# Side-chain variation in a nanobody directed at a TIGR02444 family protein

The target was a TIGR02444 family protein, or possibly one domain of it: MNLLNGDDFWLFACDLYSKGDMQTRLLDYQNQQGKNVNLCLLLYYLDSLNLAISQAQLNELEQSIREFDQQVLKPLRATRAYLKANQTEIADYAVIRKELLSAELKLEKQQQQMLVEKMNTLTLEPNSRATNVMLYVGEL

The starting binder was a nanobody (VHH) of 115 residues: QLQLVESGGGLVQAGGSMRLSCAASRNDEFIAMGWHRQAPGKQRELVAKIIRTRTDYADSVKGRFTISRDNTKNTVYLQMNSLKVEDTAVYYCAAHIGFYYPRYWGQGTQVTVSS

A model of the two together, with the target as the first chain:
Amino acid sequence: MNLLNGDDFWLFACDLYSKGDMQTRLLDYQNQQGKNVNLCLLLYYLDSLNLAISQAQLNELEQSIREFDQQVLKPLRATRAYLKANQTEIADYAVIRKELLSAELKLEKQQQQMLVEKMNTLTLEPNSRATNVMLYVGEL
Amino acid sequence: QLQLVESGGGLVQAGGSMRLSCAASRNDEFIAMGWHRQAPGKQRELVAKIIRTRTDYADSVKGRFTISRDNTKNTVYLQMNSLKVEDTAVYYCAAHIGFYYPRYWGQGTQVTVSS
């Protein structure tokens, strides 16, 4: 298997996220089940590459980003949400929002890179019928 | 909030050309921008999108439509050539600014292609 490229994954993720009802589905997985959107996107990416992941390998991917997600991205999103809800009380809110959004996007890309790097240490099975996201979300 | 304003629509004869513009109200970073259309009684469908420098098109418009972006003016364009009656629809601009944000839509602009 060729090593995955972080830029290719980023482009795939942006493309997939912009299609049909995919945004709604991914946000539902996050909001109702606590699932990580970037990991879901990687699992769809693996499907597009005809690669199947095992439960043990999925657990390794989850672990590889757990601390970064809990310590960096979730707090940043909570801060952004608070500032938006209280924007009339924040001097320079528009400038602050723009800087936070830019930083958040870069950190999302960092999390994607962490997943790609971990993924590249794994040996996956070829499978033209892979439905890897179902292993993570547990739904039909 | 982010607002997208389409312009450039109207009436055009088949075989003609038209250019749509979509201006964003803020200079945000976007992960994707694009155009969708909805003909009467039909579902909204993707026409074209741009992700960084990569462009994608619906099969029905390939070779006739070109999407482009002017980052300095925070504007995306759809150049539509060799227009057909079946291109008649309301055209909507769309943008995504992040994976945890809703898709933003413009109000739409009518394009009518007469034979």

Residues are numbered sequentially along each chain, with no antibody scheme applied. All structures, and all judgements of how an edit affected binding, were computed rather than measured.

The site was mostly helical. On one side, target W10, A13, C14, Y17 and L41 formed a largely nonpolar patch near D15 and S18. On the other, target L101 and L105 lay among charged residues, including R77, R80, R97, K98 and E108. The nanobody engaged this surface with all three CDR loops. Each trial was built on, and compared with, the best design up to that point, termed the template.

## Trial 1. Position 29

Changing E to I at position 29, in CDR1, left predicted binding about the same. The glutamate had only grazed target S102, L105 and K106. Isoleucine settled against S102, while binder Y101 lost its hydrogen bond to target E104. These small changes may have offset each other, and the starting design remained the template.

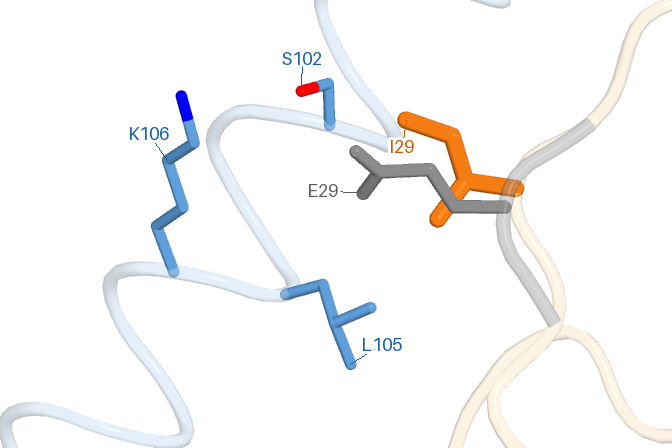
E to I at position 29, with the old side chain in gray, the new one in orange and target S102, L105 and K106 in blue. Only one of the repeated predictions is pictured each time, with dashes for its possible hydrogen bonds; the text follows the consensus of the predictions, so the two can differ.

## Trial 2. Positions 51 and 102

Combining I to F at position 51 with P to F at position 102 gave a poorer predicted binder. In CDR2, I51 had rested against target C14 and D15, whereas P102 in CDR3 had scarcely reached target Q23. The variant could not be placed reliably on the target. Crowding by the larger rings or loss of proline's rigidity might have been responsible, and neither edit was kept.

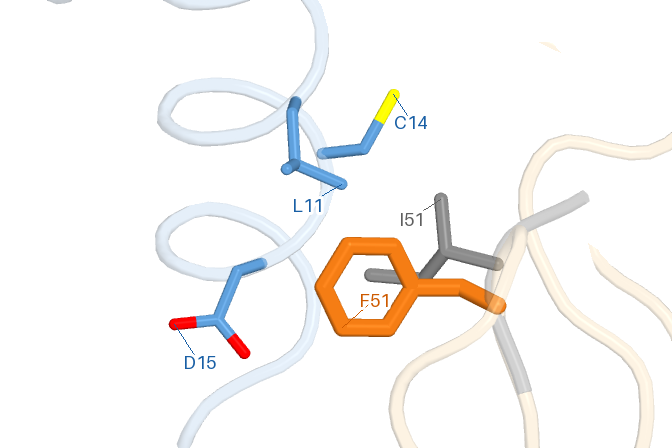
I to F at position 51, beside target L11, C14 and D15.

## Trial 3. Positions 27 and 49

With N to W at position 27 and K to L at position 49, the prediction was essentially unchanged. In CDR1, a marginal contact with target K98 gave way to a tryptophan with no stable partner. In CDR2, leucine lay against target D15 and S18, replacing lysine's salt bridge to the former and hydrogen bond to the latter. New contacts may have compensated: binder D56 formed a salt bridge with target K19, binder L46 also met K19, and binder D28 met target K98. The template was retained.

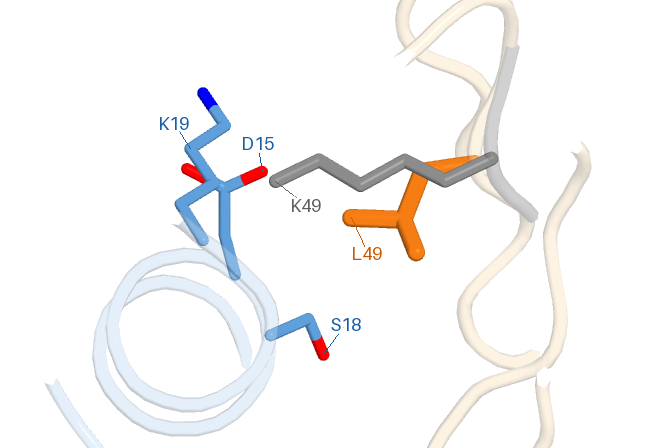
K to L at position 49, with target D15, S18 and K19.

## Trial 4. Position 101

The variant carrying Y to H at position 101, in CDR3, was predicted to bind better. Tyrosine had hydrogen-bonded to target R80 and E104, leaned on R80 and L101, and made a backbone hydrogen bond to Q23. Histidine stayed against R80 and made a backbone hydrogen bond to target Y17. The smaller ring may have let the loop sit more comfortably, although the contacts alone did not explain the gain. This variant became the template.

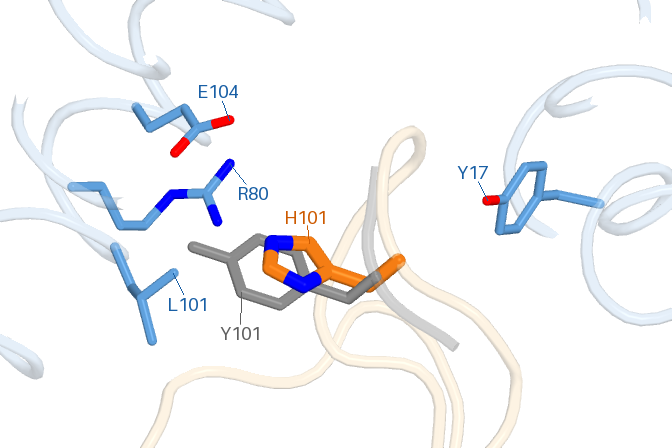
Y to H at position 101, among target Y17, R80, L101 and E104.

## Trial 5. Positions 51 and 99

Pairing I to W at position 51 with F to L at position 99 made the nanobody far less likely to bind, by the model. F99, in CDR3, had covered target W10, A13, C14, Y17 and L41, and binder I51 had also touched C14. No dependable arrangement of the complex emerged. Adding bulk at one position while removing it at the other plausibly spoiled the fit around target C14, and the pair was discarded.

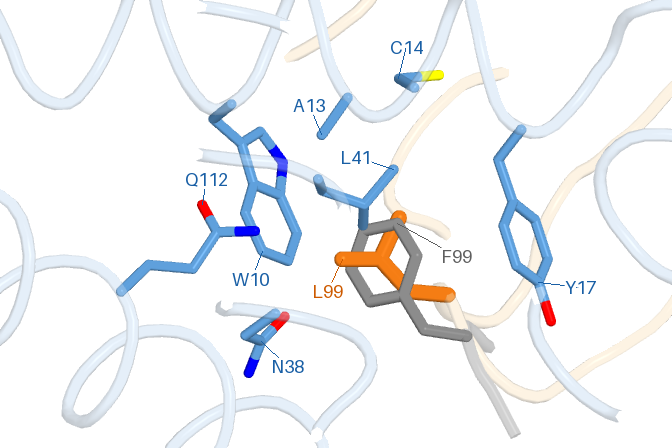
F to L at position 99, with target W10, A13, C14, Y17 and L41.

## Trial 6. Positions 96 and 100

A design with H to F at position 96 and Y to D at position 100 came out far behind in the prediction. Within CDR3, H96 had adjoined target S18, while Y100 had lain against target Q30, V37, R77 and E108 and hydrogen-bonded to the V37 backbone. The model found no convincing placement for the variant. Short, charged aspartate was probably a poor substitute for that ring, though the edit at position 96 may have contributed. Neither was carried forward.

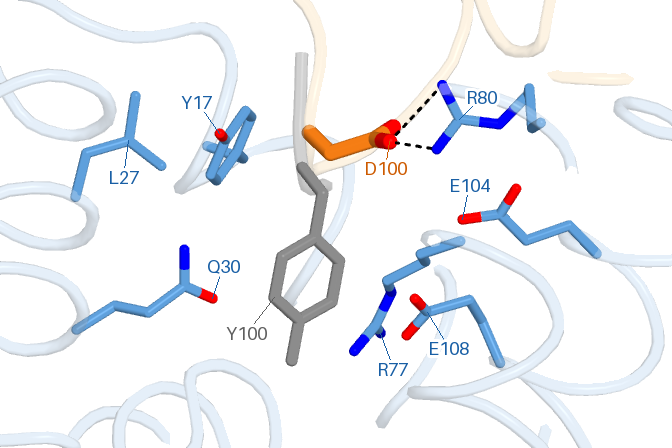
Y to D at position 100, near target Q30, R77, E104 and E108.

## Trial 7. Position 100

On its own, Y to E at position 100 was expected to reduce affinity sharply. Tyrosine's contacts with target Q30, V37, R77 and E108 gave way to a complex too uncertain to interpret. Although target R77 offered a positive charge, a carboxylate would probably be costly to bury beside nonpolar V37 and acidic E108. The template kept its tyrosine.

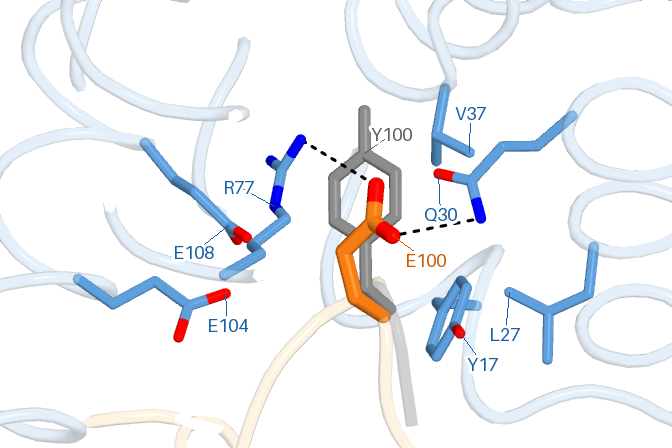
Y to E at position 100, with target Q30, V37, R77 and E108.

## Trial 8. Positions 99 and 100

Together, F to M at position 99 and Y to V at position 100 produced a much poorer predicted binder. The adjacent rings had spanned the target from W10 and C14 to R77 and E108, and without them no binding orientation was well supported. Flexible methionine and short valine may have filled this space inadequately, but their effects could not be separated. Both edits were dropped.

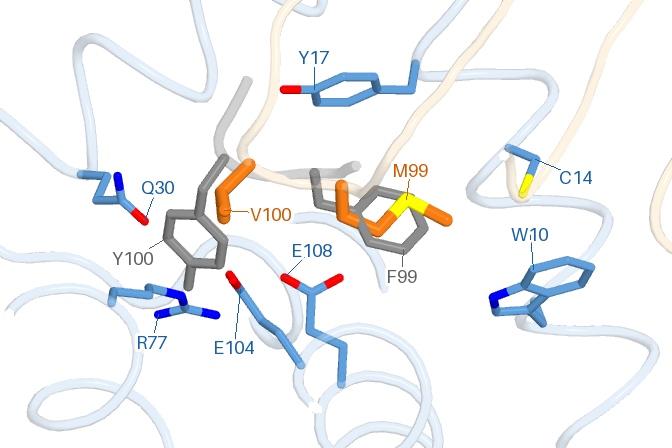
F to M at position 99 and Y to V at position 100, with target W10, C14, Y17, Q30 and R77.

## Trial 9. Position 32

The edit of A to V at position 32, in CDR1, was expected to enhance affinity. Alanine had only brushed target S18, whereas valine fitted against both C14 and S18, suggesting that its extra methyl groups filled a small gap. In CDR2, R54 also gained a salt bridge with target D15. Valine joined H101 in the template.

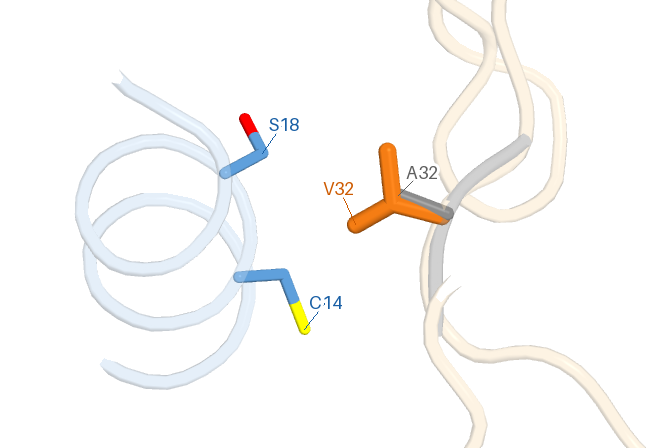
A to V at position 32, beside target C14 and S18.

## Trial 10. Position 99

With F to V at position 99, the nanobody was predicted to bind worse. Valine preserved the contacts with target W10, Y17 and L41 but no longer reached A13 or C14. The nanobody also shifted: its F30 gained contacts with target W10 and K106, while its I31 parted from W10. This rearrangement apparently failed to make up for the missing ring, and the edit was set aside.

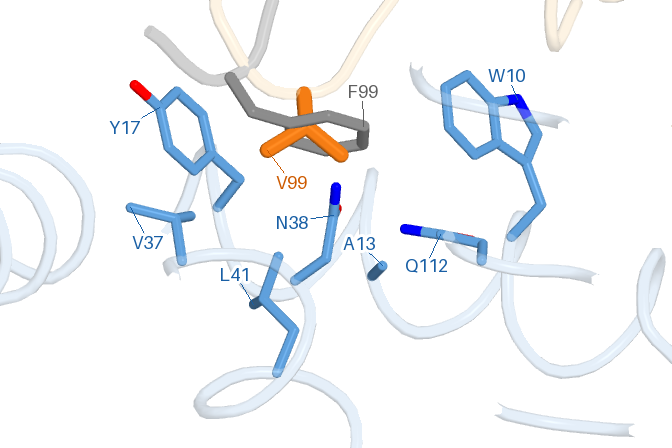
F to V at position 99, with target W10, A13, Y17 and L41.

## Trial 11. Position 97

Changing I to T at position 97, in CDR3, made no appreciable difference to the prediction. Isoleucine had rested on target L101, while threonine only skimmed target L105. That nonpolar contact therefore seemed to contribute little. The template was left as it was.

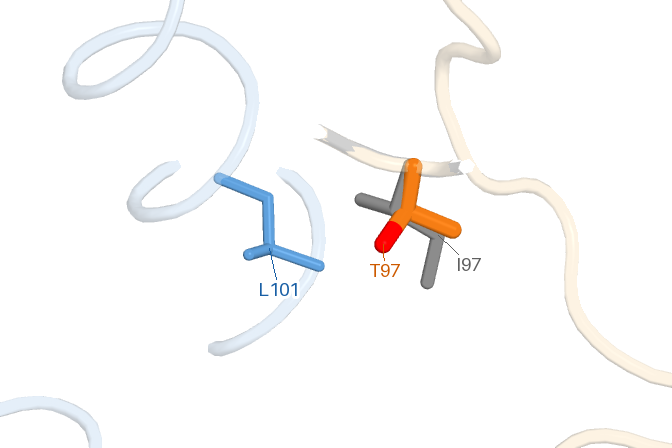
I to T at position 97, near target L101.

## Trial 12. Positions 28 and 29

The combination of D to G at position 28 and E to Y at position 29 came out behind in the prediction. Glycine gave up the aspartate's salt bridge to target R97. Tyrosine lay against target S102 and L105 but lacked the glutamate's hydrogen bond to S102. Removing both CDR1 acids near target R97 and K98 may have cost charge complementarity, and glycine may have loosened the loop. Neither edit was adopted.

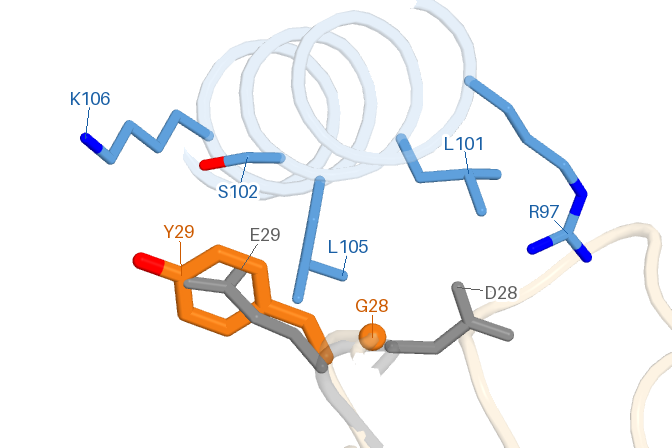
D to G at position 28 and E to Y at position 29, with target R97, S102 and L105.

## Trial 13. Position 99

Tested alone, F to L at position 99 left the design less likely to bind, by the model. Leucine held on to target Y17 and L41 but lost W10, A13 and C14. The salt bridge from binder R54 to target D15 also disappeared, as did the backbone hydrogen bond from binder H101 to target Y17. As with valine, hydrophobicity without the ring's reach appeared insufficient, and F99 stayed in the template.

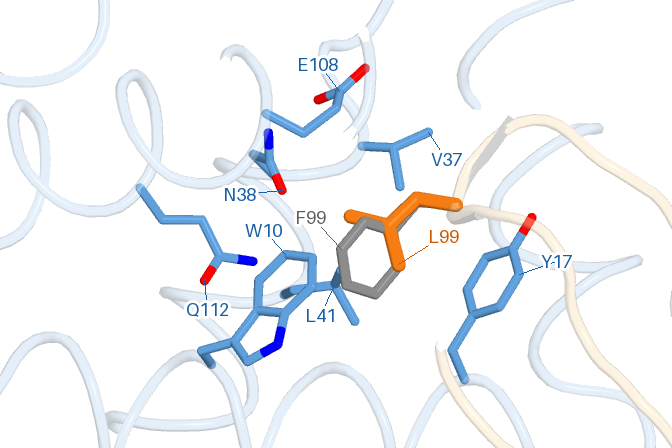
F to L at position 99, among target W10, Y17, V37 and L41.

## Trial 14. Positions 27 and 96

Introducing N to F at position 27 and H to I at position 96 yielded a better predicted binder. Isoleucine kept histidine's contact with target S18 and extended it to Y17, whereas phenylalanine touched target K98 more lightly than asparagine had. Elsewhere, binder D28 gained a salt bridge to target K98 and binder R26 a backbone hydrogen bond to target R97, although binder F99 lost its backbone hydrogen bond to target Y17. The benefit could have come from nonpolar contact in CDR3, an adjustment of CDR1, or both. The two edits entered the template.

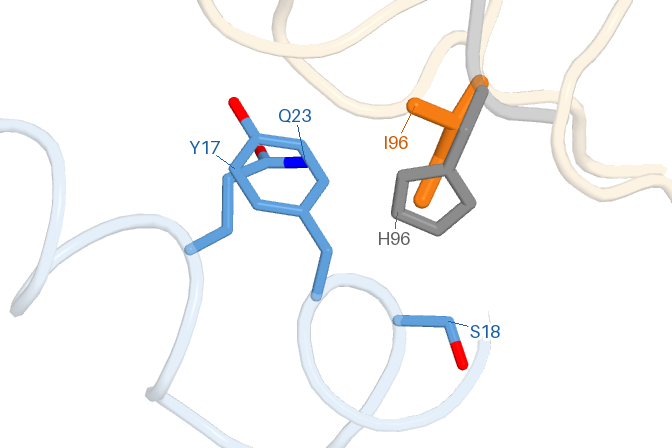
H to I at position 96, with target Y17, S18 and Q23.

## Trial 15. Position 49

The edit of K to T at position 49 was expected to reduce affinity. Lysine had formed a salt bridge with target D15 and a hydrogen bond to S18, and threonine made no lasting contact in their place. Binder R54 lost its hold on D15 as well. Unlike leucine in trial 3, threonine was probably too short to reach this surface, and no compensating bridge to target K19 appeared. The template retained K49.

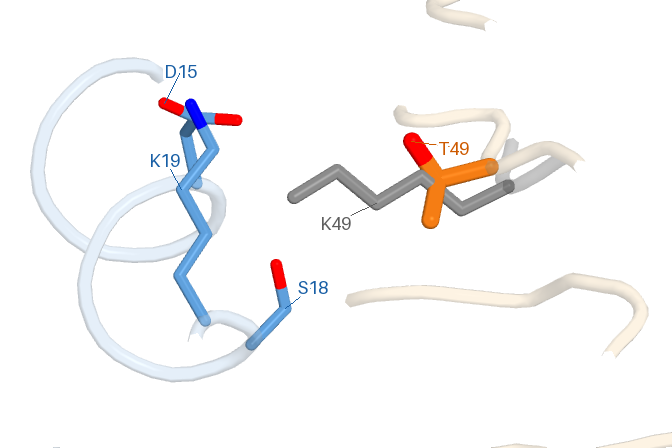
K to T at position 49, beside target D15, S18 and K19.

## Trial 16. Positions 52 and 100

A variant with R to L at position 52 and Y to L at position 100 came out roughly level in the prediction. In CDR2, leucine removed a positive charge near target K109 and met target W10 as well as L11. In CDR3, leucine kept target Q30, V37 and R77 and added L27, but lost E108 and the hydrogen bond to the V37 backbone. Binder H101 also lost contact with target R80. Either both edits were tolerated or a gain at one masked a loss at the other. The template did not change.

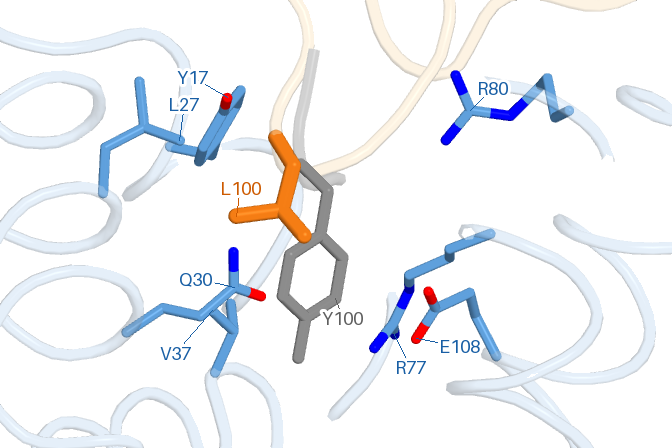
Y to L at position 100, with target L27, Q30, V37 and R77.

## The resulting design and the preferences of the target

The best design overall was that of trial 14, which was predicted to bind far better than the start and had a confidently modelled interface. It carried N to F at position 27, A to V at position 32, H to I at position 96 and Y to H at position 101.

Its sequence was: QLQLVESGGGLVQAGGSMRLSCAASRFDEFIVMGWHRQAPGKQRELVAKIIRTRTDYADSVKGRFTISRDNTKNTVYLQMNSLKVEDTAVYYCAAIIGFYHPRYWGQGTQVTVSS

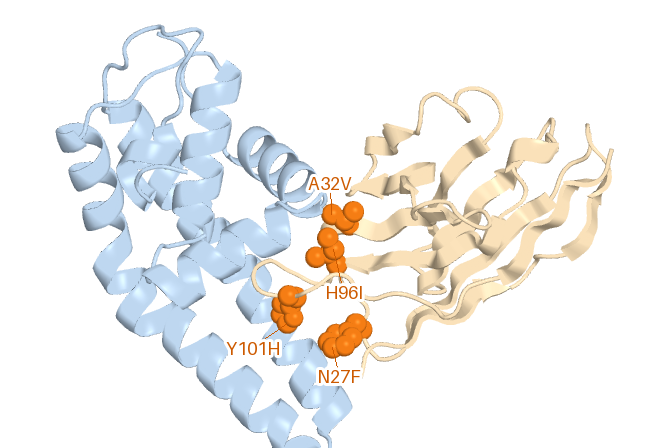
The final complex, with the target in pale blue, the binder in pale orange and the side chains that differ from the start as orange spheres.

The predictions favored an interface centred on binder positions 99 and 100. At 99, phenylalanine covered the target's patch of W10, A13, C14, Y17 and L41 better than smaller aliphatic residues did. At 100, they favored a sizeable uncharged side chain: tyrosine, or possibly leucine, which was tested only alongside another edit. Around this core they preferred valine at 32 and histidine at 101, with isoleucine at 96 and phenylalanine at 27 supported only as a pair.

At the margins, the predictions favored lysine at 49 facing target D15, and the acidic pair at 28 and 29 facing target R97, K98 and S102, although position 29 alone tolerated isoleucine and position 97 tolerated threonine. They argued against a negative charge at 100, a smaller residue at 99 and a short one at 49. Aromatic bulk at 51 also looked unfavorable, though only in combined edits.